The starting design was a nanobody (VHH) set against a YgiT-type zinc finger protein from Bacillaceae, of which the sequence shown may be a single domain. All structures and binding effects described here were computed, and none was measured.

Target sequence: MNICPKCNHNGSTEEIKIERTHKMFNFEILVKNIPATICNECGYAEYLYPKELDFQLRDAYRTHTNCITFKLDK

Starting nanobody: QVQLVESGGGLVQPGGSLRLSCAASGSTARYKFRGWYRQAPGKQRELVAHISSRGYTDYADSVKGRFTISRDNAKNTVYLQMNSLKPEDTAVYYCNENSLYSYSDDGYSYREYDSWGQGTQVTVSS

Structure prediction before any mutation:
């Protein structure tokens, strides 16, 4: 359990999956199943793997792929 | 999807006050924050203030003590009271909401949107 960085409430976070369309200059990429947490106290949500998300977005942009499913690197 | 309707901008002298309104329609979504960003000519858009669905507020340091964000739940409207306005507050003010919508019955899958208003000009002229 983590303290919410916005409201500092302890123990209110839960894991969710987020789907979002990201605009990359003149190209849009839908990313499915992004792992995130949400604070049930204040509603703040945060991606669990922001660097990996950025990597997958840049890779999709390079290959002109407009829809990807988030995958944890292994 | 959320539609945001802004009002309340205008021309005011330094030291004056304005009240911005941002009404949302079509939203029953869980949301992180609704509030205002502003963009002055030649500068990047910056957060001014936002308020969560539970009433938690956050302000840019440059507006603390002068601006107050508030919420009227019955009207689904957020207000920005801007007091003691300065020329450096001159900008286009954009209402924003970051929203999460449930899109399946599994109880943990959401679609995220950022919604923006069209912007309202605030001009503080000496």
């Amino acid at each position: 359990m983590n303290i919410c960085p916005k409201c500092n409430h302890n123990g209110s976070t839960e894991e969710i999956k987020i789907e979002r369309t990201h605009k990359m200059f003149n190209f849009e990429i839908l990313v499915k199943n992004i792992p995130a947490t949400i604070c049930n106290e204040c509603g703040y949500a945060e991606y669990l793997y922001p660097k990996e998300l950025d990597f997958q977005l840049r890779d999709a942009y390079r290959t002109h792929t407009n829809c990807i499913t988030f995958k944890l690197d292994k | 999807q959320v539609q945001l309707v802004e009002s309340g901008g205008g021309l005011v002298q330094p030291g004056g006050s304005l009240r911005l309104s941002c009404a949302a329609s079509g939203s029953t979504a869980r949301y992180k924050f609704r509030g205002w960003y502003r963009q002055a000519p030649g500068k990047q858009r910056e957060l001014v203030a936002h308020i969560s669905s539970r009433g938690y507020t956050d302000y840019a340091d440059s507006v603390k003590g002068r601006f107050t964000i508030s919420r009227d739940n019955a009207k689904n409207t957020v207000y920005l009271q801007m007091n003691s306005l300065k020329p450096e507050d001159t900008a286009v003010y954009y209402c924003n909401e970051n929203s999460l919508y449930s899109y399946s019955d599994d109880g943990y899958s959401y679609r995220e949107y950022d919604s923006w208003g069209q912007g309202t000009q605030v001009t503080v002229s000496s």

Residues are numbered sequentially along each chain, not by an antibody scheme. CDR3 ran alongside a target strand, with its Y108, Y110 and E112 making backbone hydrogen bonds to target K17 and E19. Binder Y110, L100 and Y103 lay against target I16, I18 and E19, respectively. Salt bridges joined binder R111 to target E19, and binder E112 and D114 to target R20.

In CDR1, R30 reached target E14 and N40, and K32 rested on target G43 and A45. In CDR2, Y56 covered the target's loop cysteines C7 and C42, and D58 paired with target K6. Each variant was built on and compared with the best design so far, called the reference. All substitutions were in the binder.

## Variant 1

Y108→N/Y110→A/D114→N was predicted to bind far worse. The variant could not be placed reliably on the target, so only its former contacts were known. The substitutions removed the CDR3 rings lying on target K17 and I16, along with the charge that paired with target R20. Any of these losses could have been responsible.

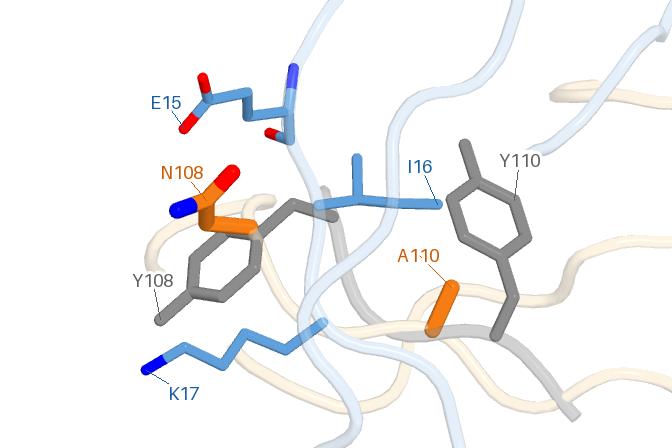
Y110→A and Y108→N beside target E15, I16 and K17, with old side chains in gray, new ones in orange and target residues in blue. Here and below, any dashes link polar atoms that lie close in one sampled model; the discussion ignores those that don't recur across predictions.

## Variant 2

S109→L sharply reduced predicted binding and left no dependable model of the complex. The serine had only grazed target K17, but it sat between two residues that hydrogen-bonded to the target's backbone. A bulkier side chain may have disturbed that pairing, although the contacts alone did not explain the loss.

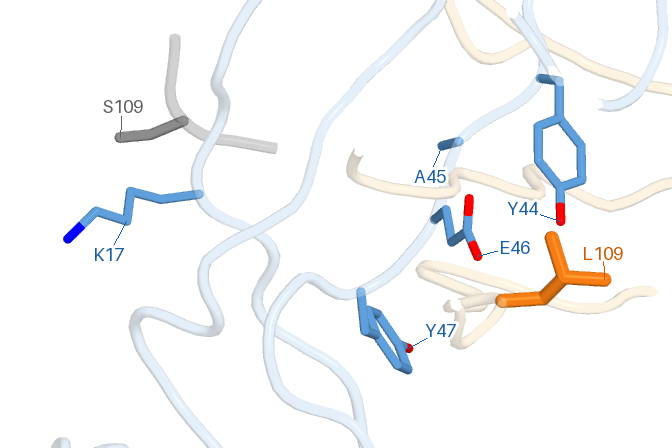
S109→L, overlaid on the reference pose, near target K17, Y44, A45 and Y47.

## Variant 3

With K32→V/R54→F, computed binding went down steeply, and the binding mode became uncertain. K32 in CDR1 had lain across target G43 and A45, while R54 in CDR2 had been at the fringe of target N40 and E41. Valine has less reach than lysine, and phenylalanine offers nothing to polar neighbors, but these effects were not separated.

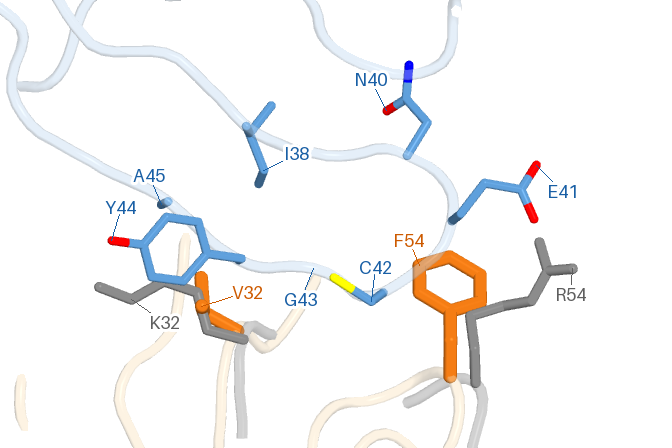
R54→F and K32→V near target N40, E41, G43 and A45.

## Variant 4

S52→T/S109→N/Y110→L was predicted to destabilize the complex severely, and no trustworthy pose emerged. Binder S52 and S109 had made only marginal contact with target C42 and K17. Both were enlarged, while the flat ring against target I16 became a branched aliphatic group. Crowding and poorer packing were both plausible causes.

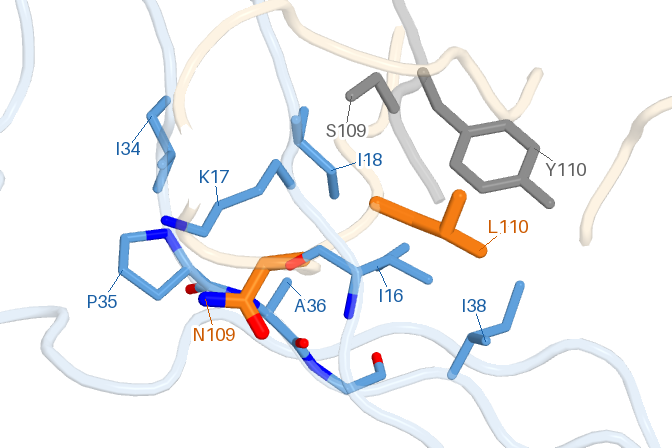
Y110→L and S109→N, superimposed on the reference pose, with target I16, K17 and I18.

## Variant 5

Predicted binding was greatly reduced by Y103→F/Y108→D/D114→N, with no settled placement on the target. Position 103 kept the ring that had lain against target E19 and lost only its hydroxyl. The other substitutions were more drastic chemically, removing the ring on target K17 and neutralizing a partner of target R20, but none was isolated.

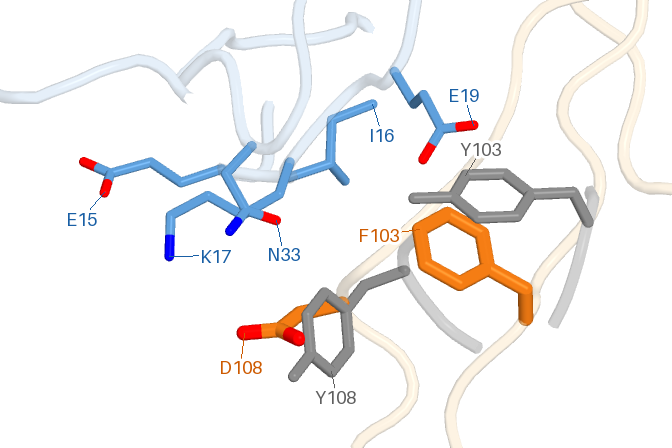
Y108→D and Y103→F near target I16, K17 and E19.

## Variant 6

S52→A/L100→R was predicted to diminish binding heavily, and its pose was unresolved. L100 in CDR3 had made a hydrophobic contact with target I18, where an arginine would probably have to bury its charge. That was a likely cause, though the loss of the binder's S52 hydroxyl near target C42 could also have contributed.

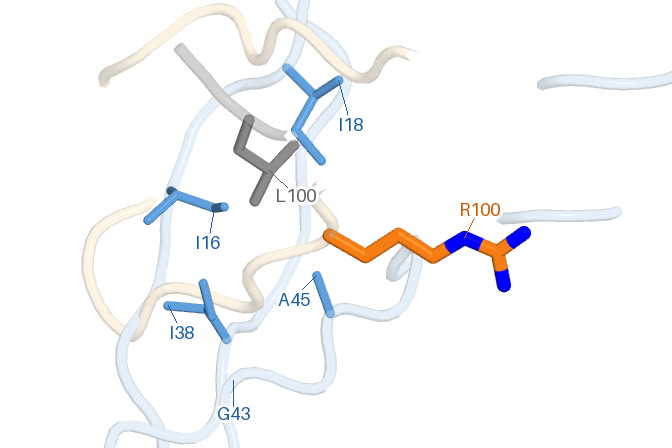
L100→R, laid onto the reference pose, among target I16, I18, I38 and A45.

## Variant 7

Computed binding fell a long way with S52→G/Y56→I/D114→Y, which yielded no reliable complex. In CDR2, the ring covering target C7 and C42 became a β-branched side chain, and glycine may have loosened the loop. In CDR3, tyrosine could not reproduce the salt bridge to target R20. The share of each was unknown.

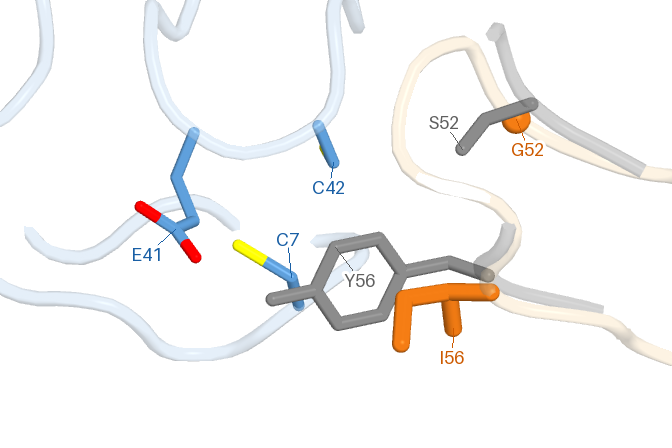
Y56→I and S52→G, placed on the reference pose, beside target C7, E41 and C42.

## Variant 8

Y110→K alone was predicted to bind much worse, and the nanobody no longer had a well-defined position. The tyrosine had rested on target I16 while its backbone bonded to target K17 and E19. Lysine could in principle make the same backbone bonds, so the result suggested that the side chain mattered, probably as a broad surface against the hydrophobic isoleucine.

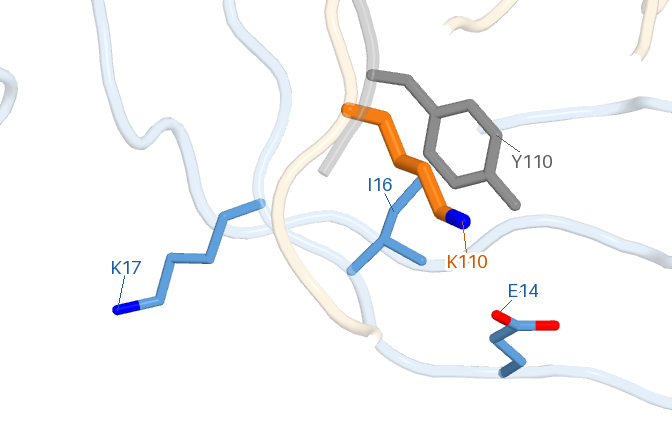
Y110→K with target E14, I16 and K17.

## Variant 9

For Y31→R/Y108→R/Y110→N, predicted binding was strongly reduced and the pose indeterminate. Y31 in CDR1 had only brushed target G43, whereas the CDR3 tyrosines had lain on target K17 and I16. Losing the ring at 110 might have sufficed, as in variant 8, so little could be concluded about either arginine.

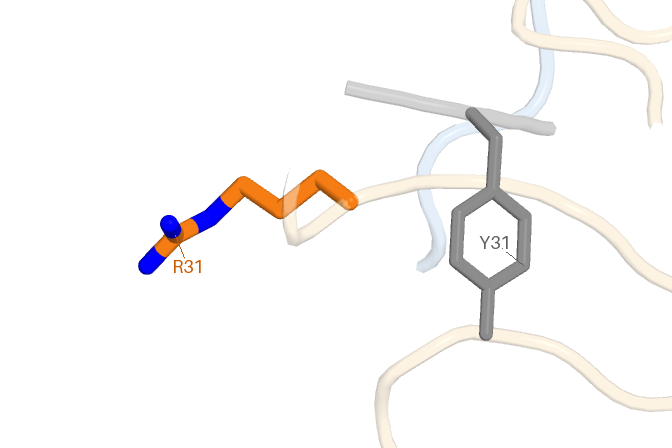
Y31→R, overlaid on the reference pose, with no target residue close enough to be drawn.

## Variant 10

Y56→L was predicted to boost binding and became the reference. Where the tyrosine had covered target C7 and C42, the leucine touched target K6, C42 and Y44. Binder R54 gained a hydrogen bond to the backbone of target N40, while the salt bridge from binder D58 to target K6 was lost. A nonpolar side chain without the tyrosine hydroxyl may have let CDR2 settle better against the target's loops.

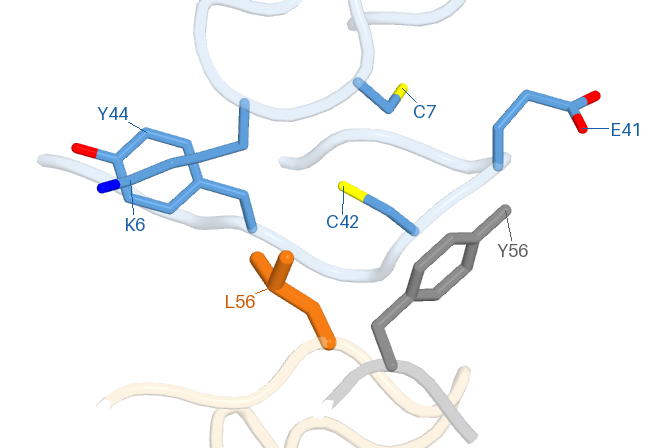
Y56→L with target K6, C7, C42 and Y44.

## Variant 11

S52→D/R54→P/Y108→A was predicted to destabilize the complex greatly, leaving no credible pose. In the new reference, binder S52 and R54 hydrogen-bonded to the backbone of target C42 and N40. Aspartate brought a negative charge near target E41, proline lacked hydrogen-bond donors and constrained CDR2, and alanine removed the ring on target K17. The damage could not be assigned to one substitution.

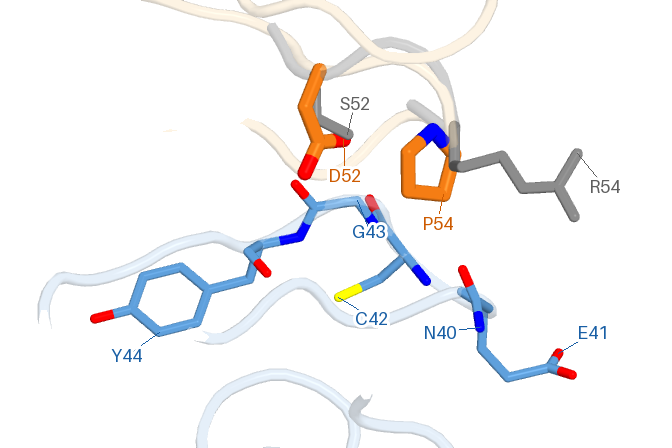
R54→P and S52→D, superimposed on the reference pose, near target N40, E41, C42 and G43.

## Variant 12

Computed binding went up with S53→N/L56→F/Y103→I, and all three substitutions were carried forward. F56 kept contact with target K6 and C42 and reached C7 in place of Y44. I103 lay against target E19 as the tyrosine had, and position 53 made no persistent contact before or after.

CDR1 also rearranged. Its Y31 took over from R30 in touching target I38 and hydrogen-bonding to target N40, and also met target G43, while binder K32 left target A45. The gain may have come from this shift as much as from any new side chain.

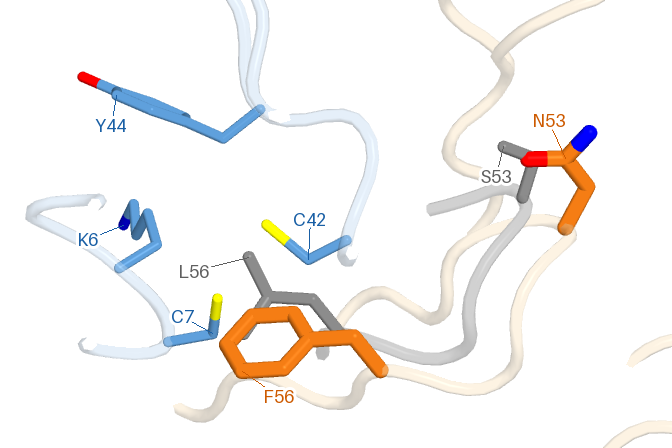
L56→F and S53→N with target K6, C7, C42 and Y44.

## Variant 13

Y31→I was predicted to bind far worse. The tyrosine had spanned target I38 and G43 and hydrogen-bonded to target N40, but the isoleucine held no lasting contact. Binder F33 also left target G43 and Y44, and binder R54 lost its bond to target N40. Renewed contacts from binder R30 to target E14 and N40 did not compensate. The ring's reach and polar tip apparently helped seat both CDR1 and CDR2.

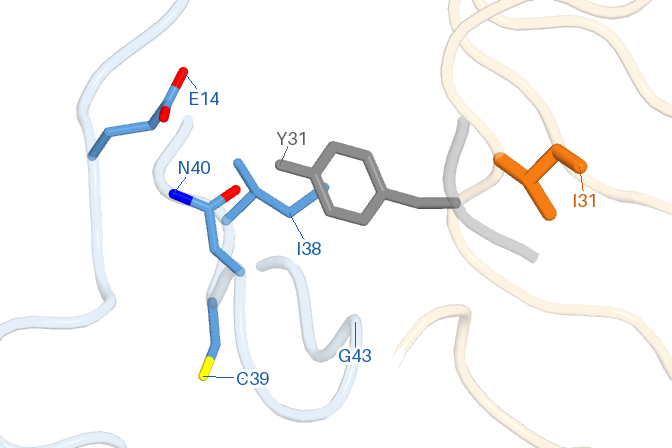
Y31→I beside target I38, N40 and G43.

## Variant 14

F33→W/Y108→R was predicted to stabilize the complex and became the reference. In CDR1, W33 kept the phenylalanine's contacts with target G43 and Y44, extended to target C42 and hydrogen-bonded to the G43 backbone. An indole offers both a larger face and an NH donor, which suits the exposed backbone at a glycine.

R108 preserved the backbone bond to target K17. Binder Y31 now rested on target N40 without a hydrogen bond, and binder F56 shifted from target K6 to E41 as D58 closed on that lysine. The contacts pointed to the tryptophan, but it was not tested alone.

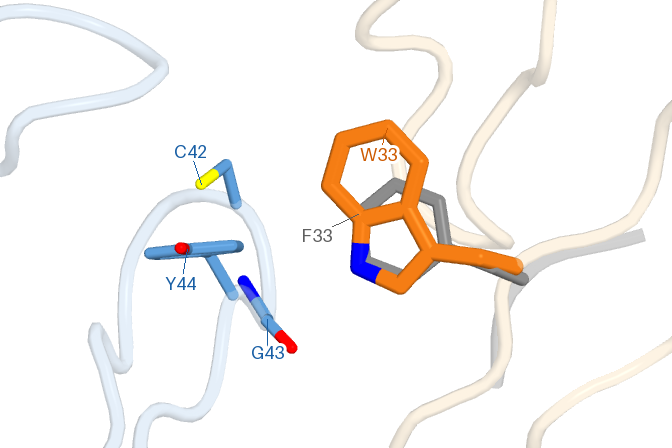
F33→W against target C42, G43 and Y44.

## Variant 15

With F56→L/D58→G/E112→D, computed binding dropped sharply. L56 still touched target C7 and C42 but not E41, and G58 gave up the salt bridge that D58 had regained with target K6. The shorter D112 retained its backbone bond to target E19 and its salt bridge to R20, but no longer reached Y47. Binder W33 also came away from target G43 and Y44. Leucine at 56 had been favorable in variant 10, so the other substitutions or the changed context probably mattered.

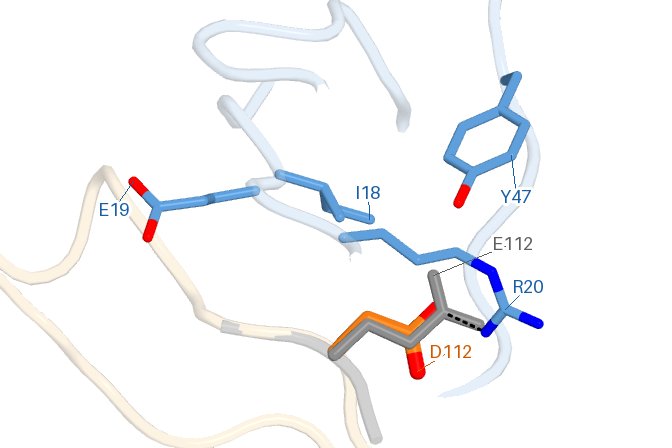
E112→D with target E19, R20 and Y47.

## Variant 16

S109→L, repeated on the current reference, was again predicted to diminish binding severely and gave no dependable pose. The serine still barely met target K17. The repeat supported a need for a small side chain in this stretch of CDR3, though the contacts did not show why.

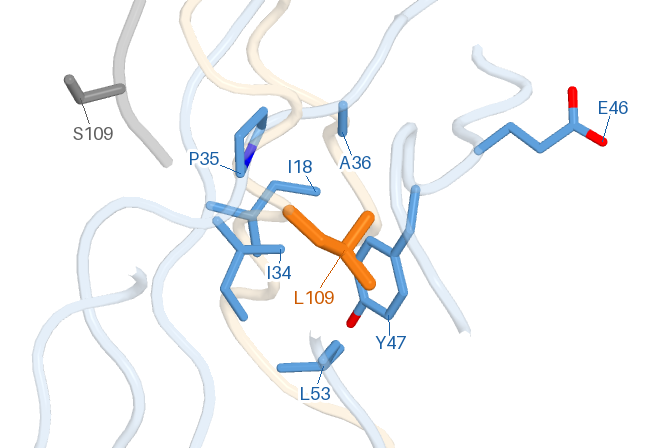
S109→L, laid onto the reference pose, near target I18, I34, P35 and Y47.

## Variant 17

Predicted binding was much reduced for S52→T/E112→A. T52 touched target C42 but lacked the serine's hydrogen bond to its backbone. A112 kept the backbone pairing with target E19 while losing the salt bridge to target R20 and the hydrogen bond to Y47. Binder D114 also let go of target R20, and binder R54 traded its bond to target N40 for a salt bridge with E41. Polar contacts were thus lost at both sites, and either could have been decisive.

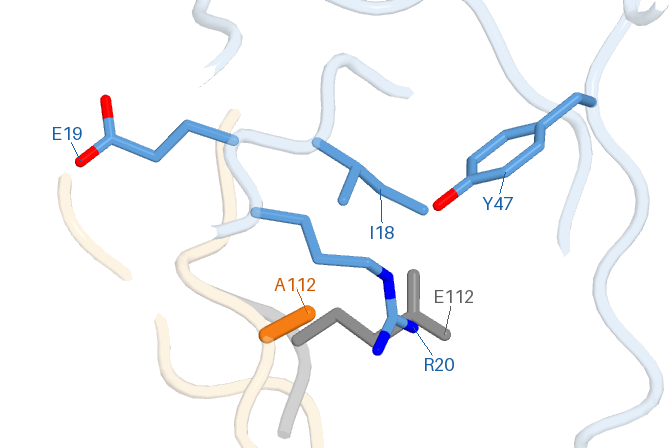
E112→A near target I18, E19, R20 and Y47.

## Variant 18

Y110→F left predicted binding essentially unchanged and was not carried forward. Phenylalanine kept the contact with target I16 and the backbone bonds to target K17 and E19, while binder Y31 switched back to hydrogen-bonding with target N40. Set beside the lysine in variant 8, this suggested that the ring mattered and its hydroxyl did not.

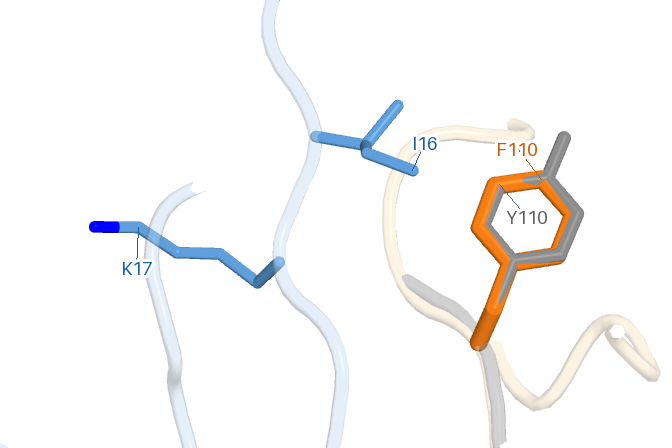
Y110→F beside target I16 and K17.

## Variant 19

F56→R/Y110→F was predicted to bind worse, and the reference stood. F110 again preserved its contacts and had been neutral alone, which implicated the arginine. R56 touched target C7 and C42 and added a hydrogen bond to the backbone of target K6, but lost contact with target E41. A positive charge probably suited this patch, with its cysteines and neighboring lysine, less well than a nonpolar ring.

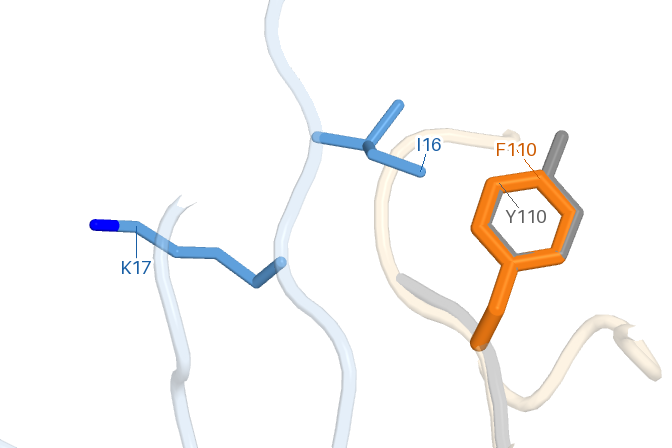
Y110→F, as modelled in this double variant, with target I16 and K17.

## The best design and the target's preferences

The best design was variant 14, which differed from the start by F33→W/S53→N/Y56→F/Y103→I/Y108→R. It was predicted to bind far better than the starting nanobody, and its interface was modelled with confidence.

Final nanobody: QVQLVESGGGLVQPGGSLRLSCAASGSTARYKWRGWYRQAPGKQRELVAHISNRGFTDYADSVKGRFTISRDNAKNTVYLQMNSLKPEDTAVYYCNENSLYSISDDGRSYREYDSWGQGTQVTVSS

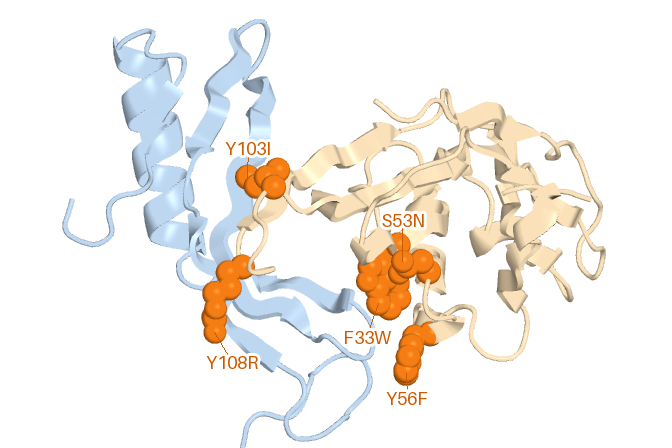
The whole final complex, with the target in pale blue, the binder in pale orange and the side chains that differ from the start as orange spheres.

Along the target strand from I16 to T21, the predictions favored a CDR3 that paired backbone to backbone, with an aromatic ring at 110 against target I16 and a small serine at 109. Binder positions 103 and 108 did not need to be aromatic. The best design also kept L100 on target I18, R111 against target E19 and T21, and E112 and D114 on target R20, with the glutamate long enough to reach target Y47. Support for L100, E112 and D114 came only from combined substitutions, and R111 was never varied.

Around the target's cysteine loops and the adjoining strands, the predictions favored tyrosine at 31 over target I38, N40 and G43, probably tryptophan at 33 over target C42, G43 and Y44, and nonpolar phenylalanine or leucine at 56. Binder S52 and R54 supplied hydrogen bonds to the target's backbone, and D58 paired with target K6, though none was varied alone. The predictions most clearly disfavored leucine at 109, lysine at 110, isoleucine at 31 and arginine at 56, and also argued against shortening or neutralizing the acidic partners of target R20.